Researcher: The surface this binder covers is an exposed β-strand edge and the neighbouring sheet face of small ribosomal subunit protein cS23 from Euglena myxocylindracea.

Target: MQKFVWKVVCLENKIAICLDQQLADKTSPVTEYFFWPQSDAWDELNKLLESKPWITLSNRIFVLNILTDLINYWDEKKSFDQSDWPLLKEKFPDVVFIYIK

Starting minibinder: GKVKIYIFYDEDGEVDEAEADVDSLSPEAEKNIIDLLQALRKVPLLFLSRKQRQKIVKVLAESAEKLVKEGKEVKEAQKIFLEKAKEVIKEN

Modeller: All the structures and outcomes here are computed predictions about that interface, not measurements.

Researcher: Each step mutates the binder's running best. Predict how Val3→Tyr + Tyr9→Asp + Leu25→Phe + Leu46→Tyr shifts affinity.

Modeller: Sharply downward, by prediction. Binder Tyr9 originally rests on target Val96, and Leu46 on target Val5. Aspartate may suit that nonpolar patch poorly, but the variant has no reliable pose, so the cause stays open.

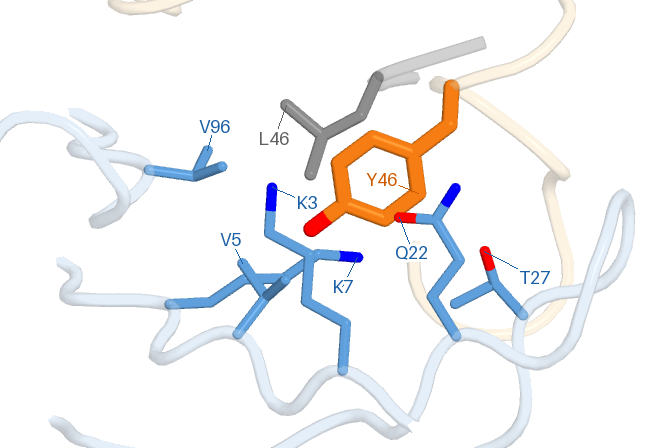
Leu46→Tyr is shown with the old side chain gray, the new one orange, and target residues including Val5 and Gln22 blue. Throughout, dashed lines are the polar contacts of just the one model drawn; only those that persist from model to model count as bonds in the text.

Researcher: Would Val3→Ile + Asp10→Tyr + Gly13→Glu + Leu46→Tyr make binding worse or better?

Modeller: Neither, as modelled. Both new tyrosines hydrogen-bond to target Lys3, and Glu13 forms a salt bridge with target Lys89. Losses elsewhere, including binder Val15 against target Trp85, may cancel those gains.

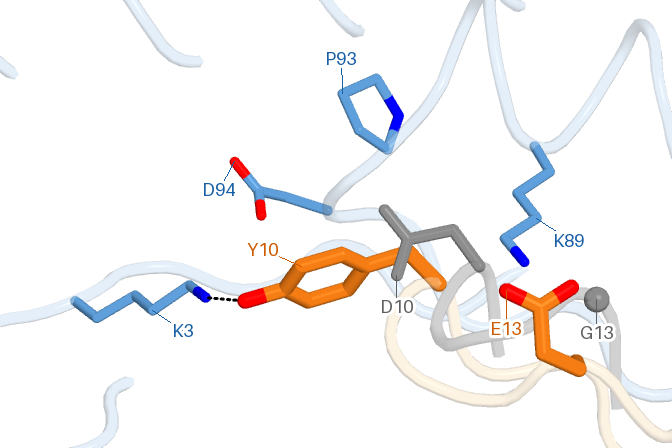
Asp10→Tyr + Gly13→Glu is shown with target Lys3, Lys89, Pro93 and Asp94.

Researcher: Is Ile7→Leu + Asp10→Arg likely to hurt the interaction?

Modeller: Yes, the predicted loss is large. Arginine removes a like-charge pairing with target Asp94, while leucine reshapes the strand side chain that meets target Ile98. Losing strand-favoring β-branching may matter, but the pose is too uncertain to tell.

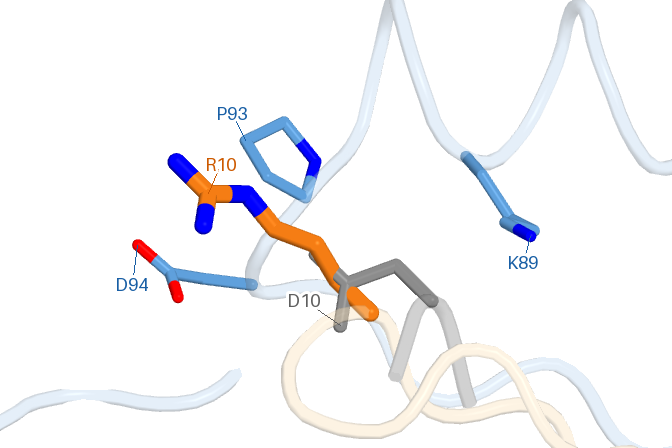
Asp10→Arg is shown with target Lys89, Pro93 and Asp94.

Researcher: Which way does affinity move with Glu30→Gln + Lys42→Leu?

Modeller: Upward in the prediction, making this the running best. In the binder's first helix, Lys42 only grazes target Thr27, whereas leucine settles against target Pro29. That nonpolar contact may outweigh losing Glu30's salt bridge to target Lys14, though neither mutation is isolated.

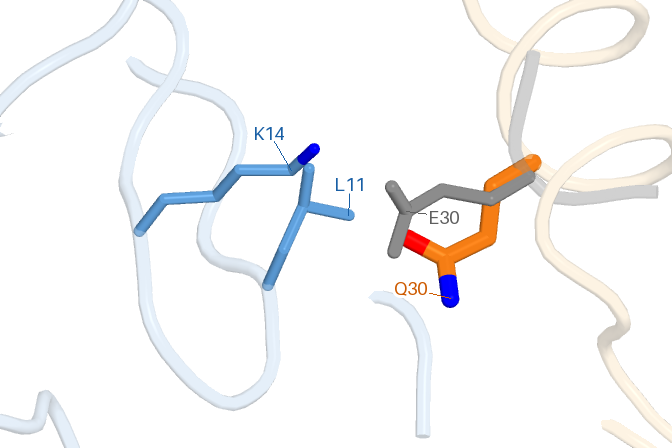
Glu30→Gln is shown with target Leu11 and Lys14.

Researcher: Predict the shift in affinity with Tyr6→Glu + Pro44→Glu + Leu46→Ser.

Modeller: Affinity likely drops steeply. The original side chains lie against target Tyr99, Asp25 and Val5, respectively. Lost packing and an acid near target Asp25 are plausible causes, without a dependable pose to confirm them.

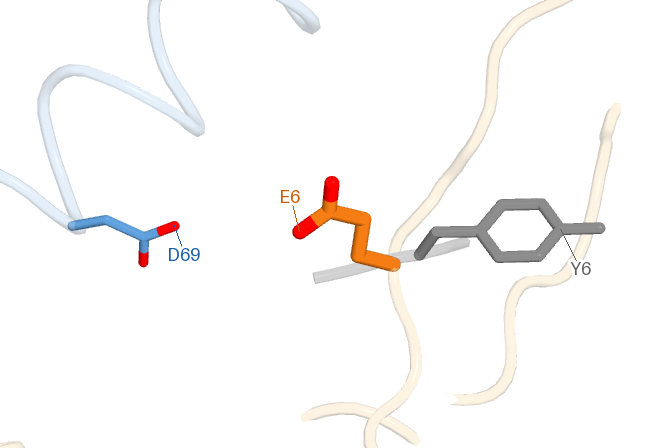
Tyr6→Glu is shown with target Asp69, the old binder overlaid on the new pose.

Researcher: Would Tyr6→Ile + Ile7→Leu + Tyr9→Glu + Leu37→Trp bind worse or better?

Modeller: Far worse, as computed, with no settled placement. The binder's first strand, which pairs with the target's edge, changes extensively, and tryptophan may be too bulky where Leu37 meets target Val9.

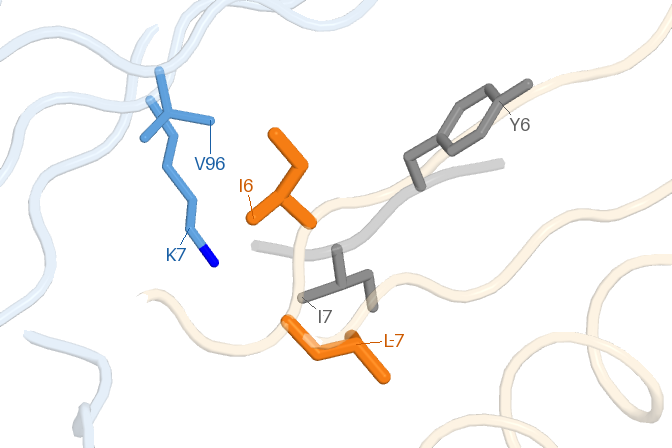
Tyr6→Ile + Ile7→Leu is shown with target Lys7 and Val96, the old binder overlaid on the new pose.

Researcher: Is Lys4→Glu + Gln30→Glu + Pro44→Glu + Ala85→Val likely to hurt?

Modeller: Yes, predicted binding falls greatly, and the pose is unreliable. Binder Lys4 normally pairs its backbone with target Lys101, while Ala85 has no steady contact. Pro44→Glu again replaces a rigid loop residue with an acid near target Asp25, making it a suspect.

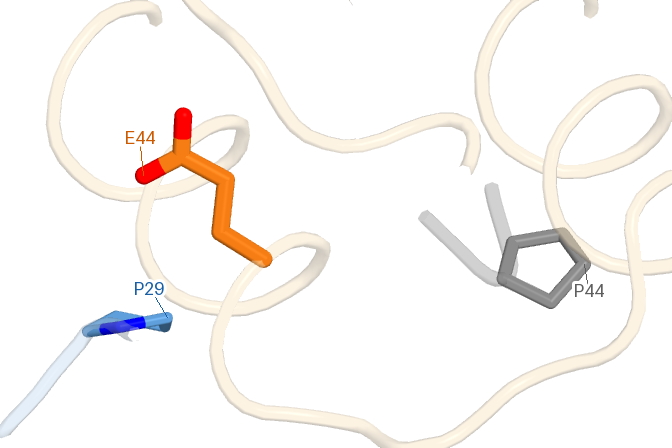
Pro44→Glu is shown with target Pro29, the old binder overlaid on the new pose.

Researcher: Where does affinity move with Glu11→Lys + Phe47→Glu?

Modeller: It is expected to stay about level. Binder position 11 has no steady contact either way. Glu47 keeps target Ala24 but leaves Asp25, suggesting that the aromatic ring is dispensable.

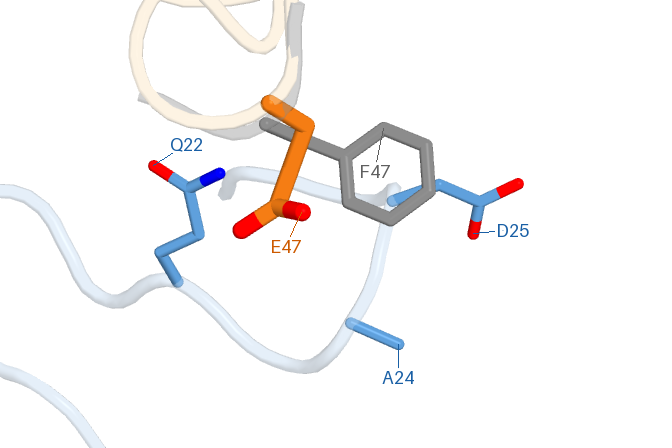
Phe47→Glu is shown with target Gln22, Ala24 and Asp25.

Researcher: Predict the direction for Tyr6→Glu + Asp12→Asn + Leu46→Asn.

Modeller: Downward; affinity likely drops. Glu6 gains a salt bridge to target Lys101, and Asn46 trades target Val5 for a hydrogen bond to Gln22. However, binder Phe8 loses its packing against target Trp85 and Phe97 and its backbone bond to the latter, which probably costs more.

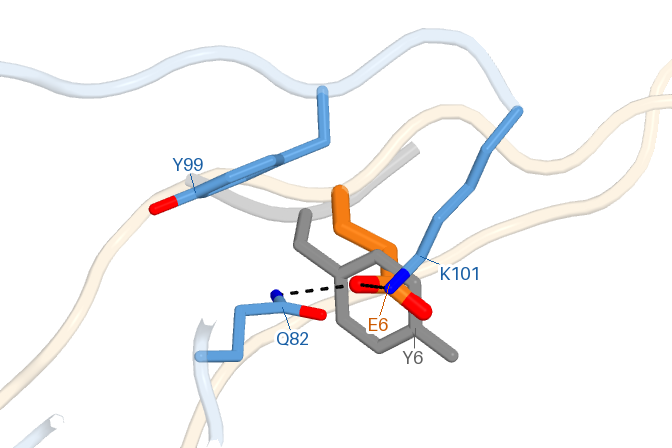
Tyr6→Glu is shown with target Gln82, Tyr99 and Lys101.

Researcher: Would Ile7→Trp + Ile34→Met + Arg41→Ile + Leu46→Asp make binding worse or better?

Modeller: Far worse, by prediction, leaving no trustworthy pose. Binder Arg41 reaches from the first helix to form a salt bridge with target Asp20 and hydrogen bonds to the target backbone at Leu19 and Thr31. Isoleucine can do neither, though the other mutations may contribute.

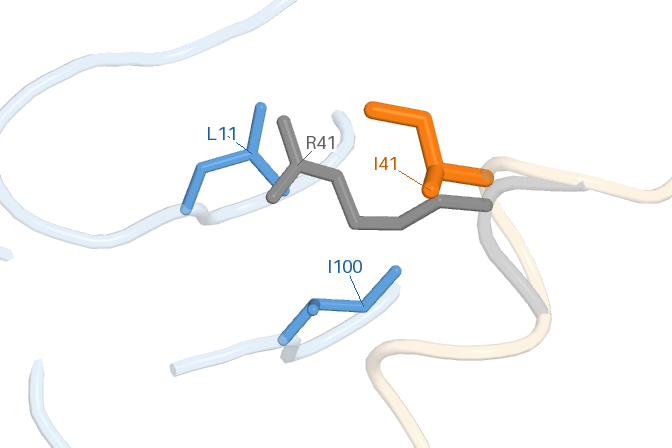
Arg41→Ile is shown with target Leu11 and Ile100, the old binder overlaid on the new pose.

Researcher: Is Tyr6→Asn + Asp10→Pro + Phe47→Lys likely to hurt?

Modeller: No, it is predicted to help greatly and becomes the running best. Pro10, just past the first strand, removes the acid near target Asp94 and adds packing against target Phe92, Val95 and Phe97. Asn6 keeps the backbone bond to target Tyr99, and Lys47 shifts to target Gln22. Proline's nonpolar fit is a plausible explanation, but the mutations share the credit.

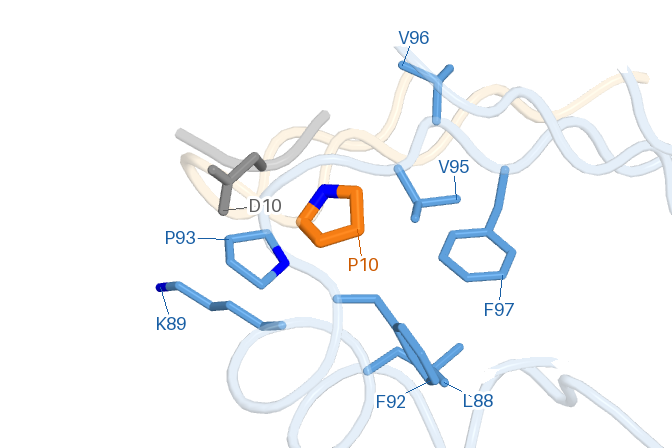
Asp10→Pro is shown with target Lys89, Phe92, Pro93, Val95 and Phe97.

Researcher: Which way does affinity move with Leu46→Glu + Lys47→Glu?

Modeller: Hardly at all, as modelled. Glu46 retains contact with target Val5 and Val96 and adds a salt bridge to Lys3, while Glu47 hydrogen-bonds to target Gln22. These loop positions appear to tolerate charge without profiting from it.

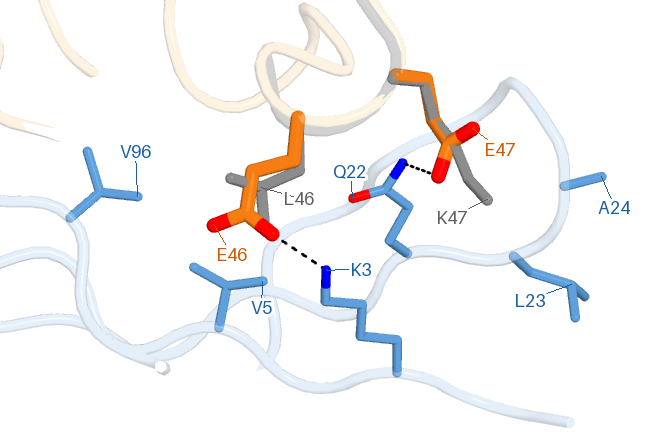
Leu46→Glu + Lys47→Glu is shown with target Lys3, Val5, Gln22 and Val96.

Researcher: Predict the shift with Val3→Ile + Asn6→Phe + Gln30→Glu + Ser63→Ala.

Modeller: Affinity is likely about unchanged. Phe6 adds contacts with target Gln82, Trp85 and Lys101, and Glu30 regains its salt bridge to target Lys14. The contacts don't explain why no gain follows.

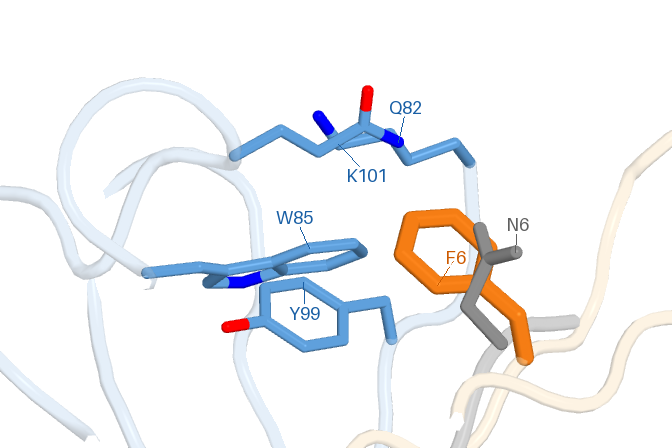
Asn6→Phe is shown with target Gln82, Trp85, Tyr99 and Lys101.

Researcher: Would Asp12→Leu + Val15→Lys + Ile34→Val + Arg50→Lys bind worse or better?

Modeller: Worse, in the prediction. On the binder's second strand, Lys15 only brushes target Trp85, where valine sits against the ring. In the helix, the shorter Val34 keeps target Leu11 but loses Phe35. Thinner hydrophobic packing at either site could be responsible.

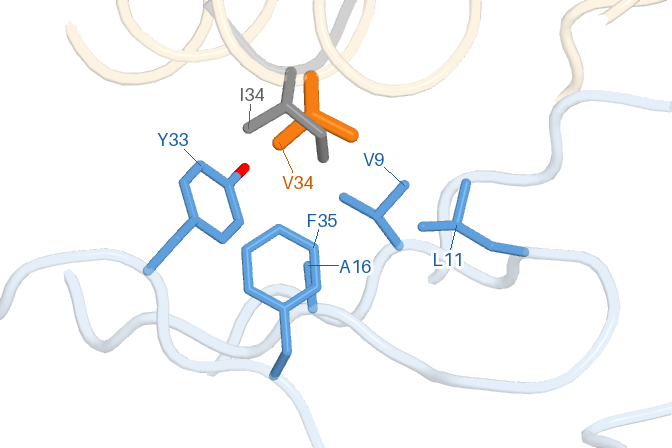
Ile34→Val is shown with target Leu11, Tyr33 and Phe35.

Researcher: Is Leu25→Met + Leu40→Trp + Arg41→Leu + Leu46→Tyr likely to hurt?

Modeller: Yes, computed binding is far weaker, with no clear pose. Leucine cannot reproduce Arg41's polar network around target Asp20. Tryptophan also adds bulk where Leu40 skims target Lys7 and Ile98, so the arginine's role remains an inference.

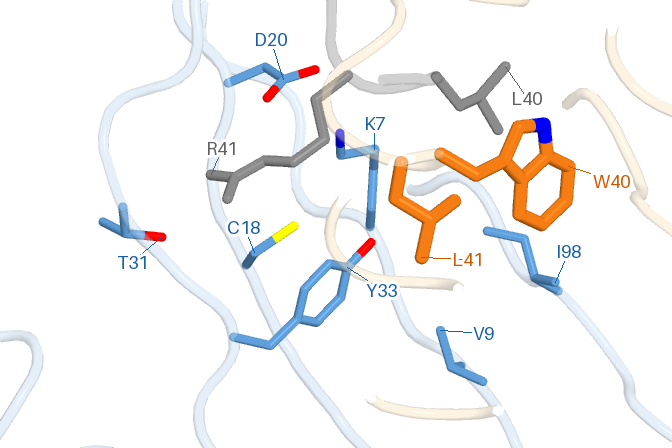
Arg41→Leu + Leu40→Trp is shown with target Lys7, Asp20, Tyr33 and Ile98.

Researcher: Where does affinity move with Asn6→Leu + Leu37→Val?

Modeller: Predicted affinity stays roughly put. Leu6 preserves the backbone bond to target Tyr99. Val37 exchanges target Val9 for Ile98, so a smaller hydrophobic residue seems acceptable there.

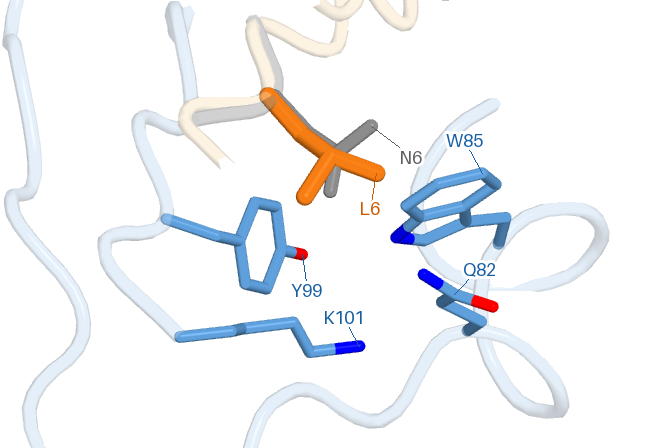
Asn6→Leu is shown with target Gln82, Trp85, Tyr99 and Lys101.

Researcher: Predict the direction for Asn6→Tyr + Pro10→Gly + Glu11→Lys + Glu91→Asn.

Modeller: Slightly upward, as modelled, and this becomes the running best. Gly10 gives up proline's packing and Lys11 loses a salt bridge to target Lys3, but their backbones now bond to target Val95 and Pro93, respectively. This longer pairing may help, as may Tyr6 reaching target Lys101. Binder Asn91 makes no lasting contact.

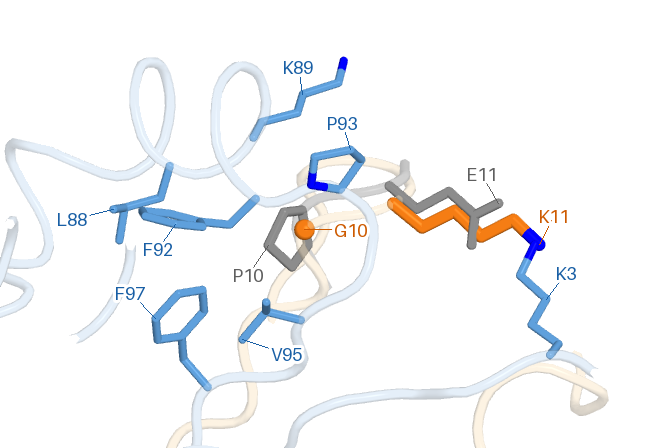
Pro10→Gly + Glu11→Lys is shown with target Lys3, Pro93 and Val95.

Researcher: Would Tyr6→Met + Val15→Leu + Ile33→Tyr + Lys47→Trp make binding worse or better?

Modeller: Neither, by prediction. Met6, Leu15 and Tyr33 still cover target Tyr99, Trp85 and Ile100, respectively, which may explain the tie. Trp47 swaps a hydrogen bond to target Ala24 for packing against it and Asp25.

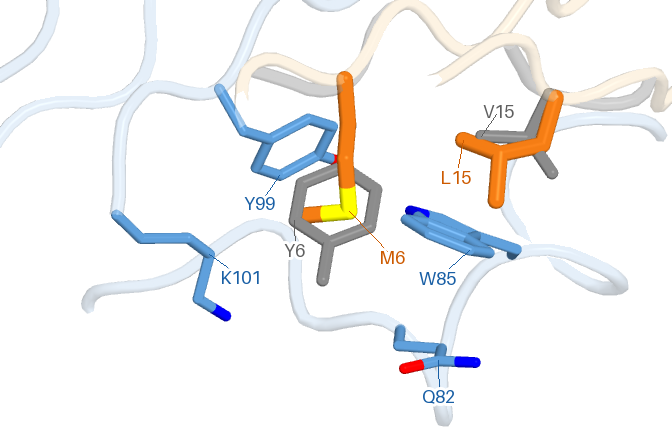
Tyr6→Met + Val15→Leu is shown with target Trp85, Tyr99 and Lys101.

Researcher: Is Val3→Ile + Gly10→Pro + Arg50→Lys likely to hurt?

Modeller: No, the modelled interaction stays about the same. Pro10 trades glycine's backbone bond to target Val95 for packing around target Phe92 and Phe97, apparently an even exchange. Binder position 50 still has no steady contact.

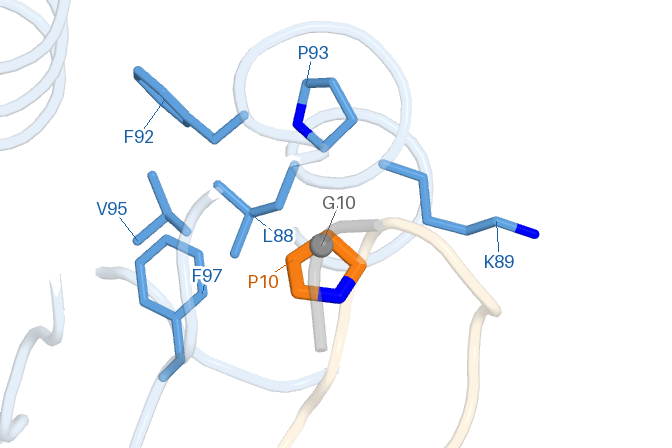
Gly10→Pro is shown with target Phe92, Pro93, Val95 and Phe97.

Researcher: Which design ranks highest overall?

Modeller: The one carrying Asp10→Gly + Glu11→Lys + Glu30→Gln + Lys42→Leu + Phe47→Lys + Glu91→Asn relative to the start. It is predicted to bind far better, with a confidently modelled interface.

Its sequence: GKVKIYIFYGKDGEVDEAEADVDSLSPEAQKNIIDLLQALRLVPLLKLSRKQRQKIVKVLAESAEKLVKEGKEVKEAQKIFLEKAKEVIKNN

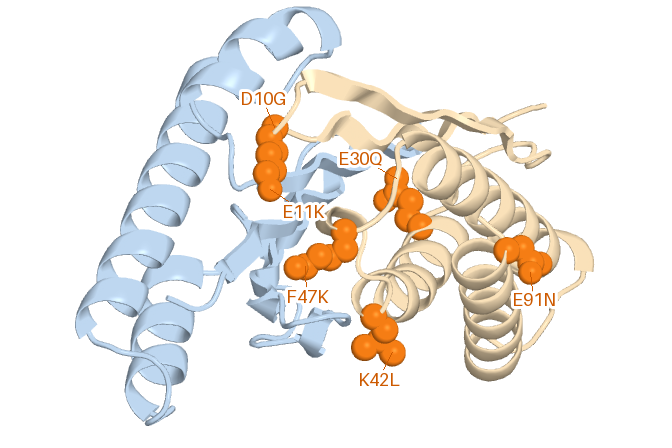
The final complex shows the target pale blue, the binder pale orange, and side chains that differ from the start as orange spheres.

Researcher: What does this target want from a binder?

Modeller: The predictions favor a strand that pairs its backbone with target Phe97, Tyr99 and Lys101, with aromatic Phe8 and a nonpolar residue at binder position 15 covering target Trp85. Glycine or proline suits binder position 10, through backbone bonding or packing, respectively.

On the binder's helix, they favor Arg41 against target Asp20 and the nearby backbone, flanked by hydrophobic side chains at 34, 37 and 42. Binder positions 6, 46 and 47 accept varied chemistry, and extra salt bridges do not reliably help.

They argue against replacing binder Arg41 or Ile7, or putting acids at positions 6, 9 or 44. Each of those mutations appears only in poorer variants, though always alongside others, so its individual cost remains uncertain.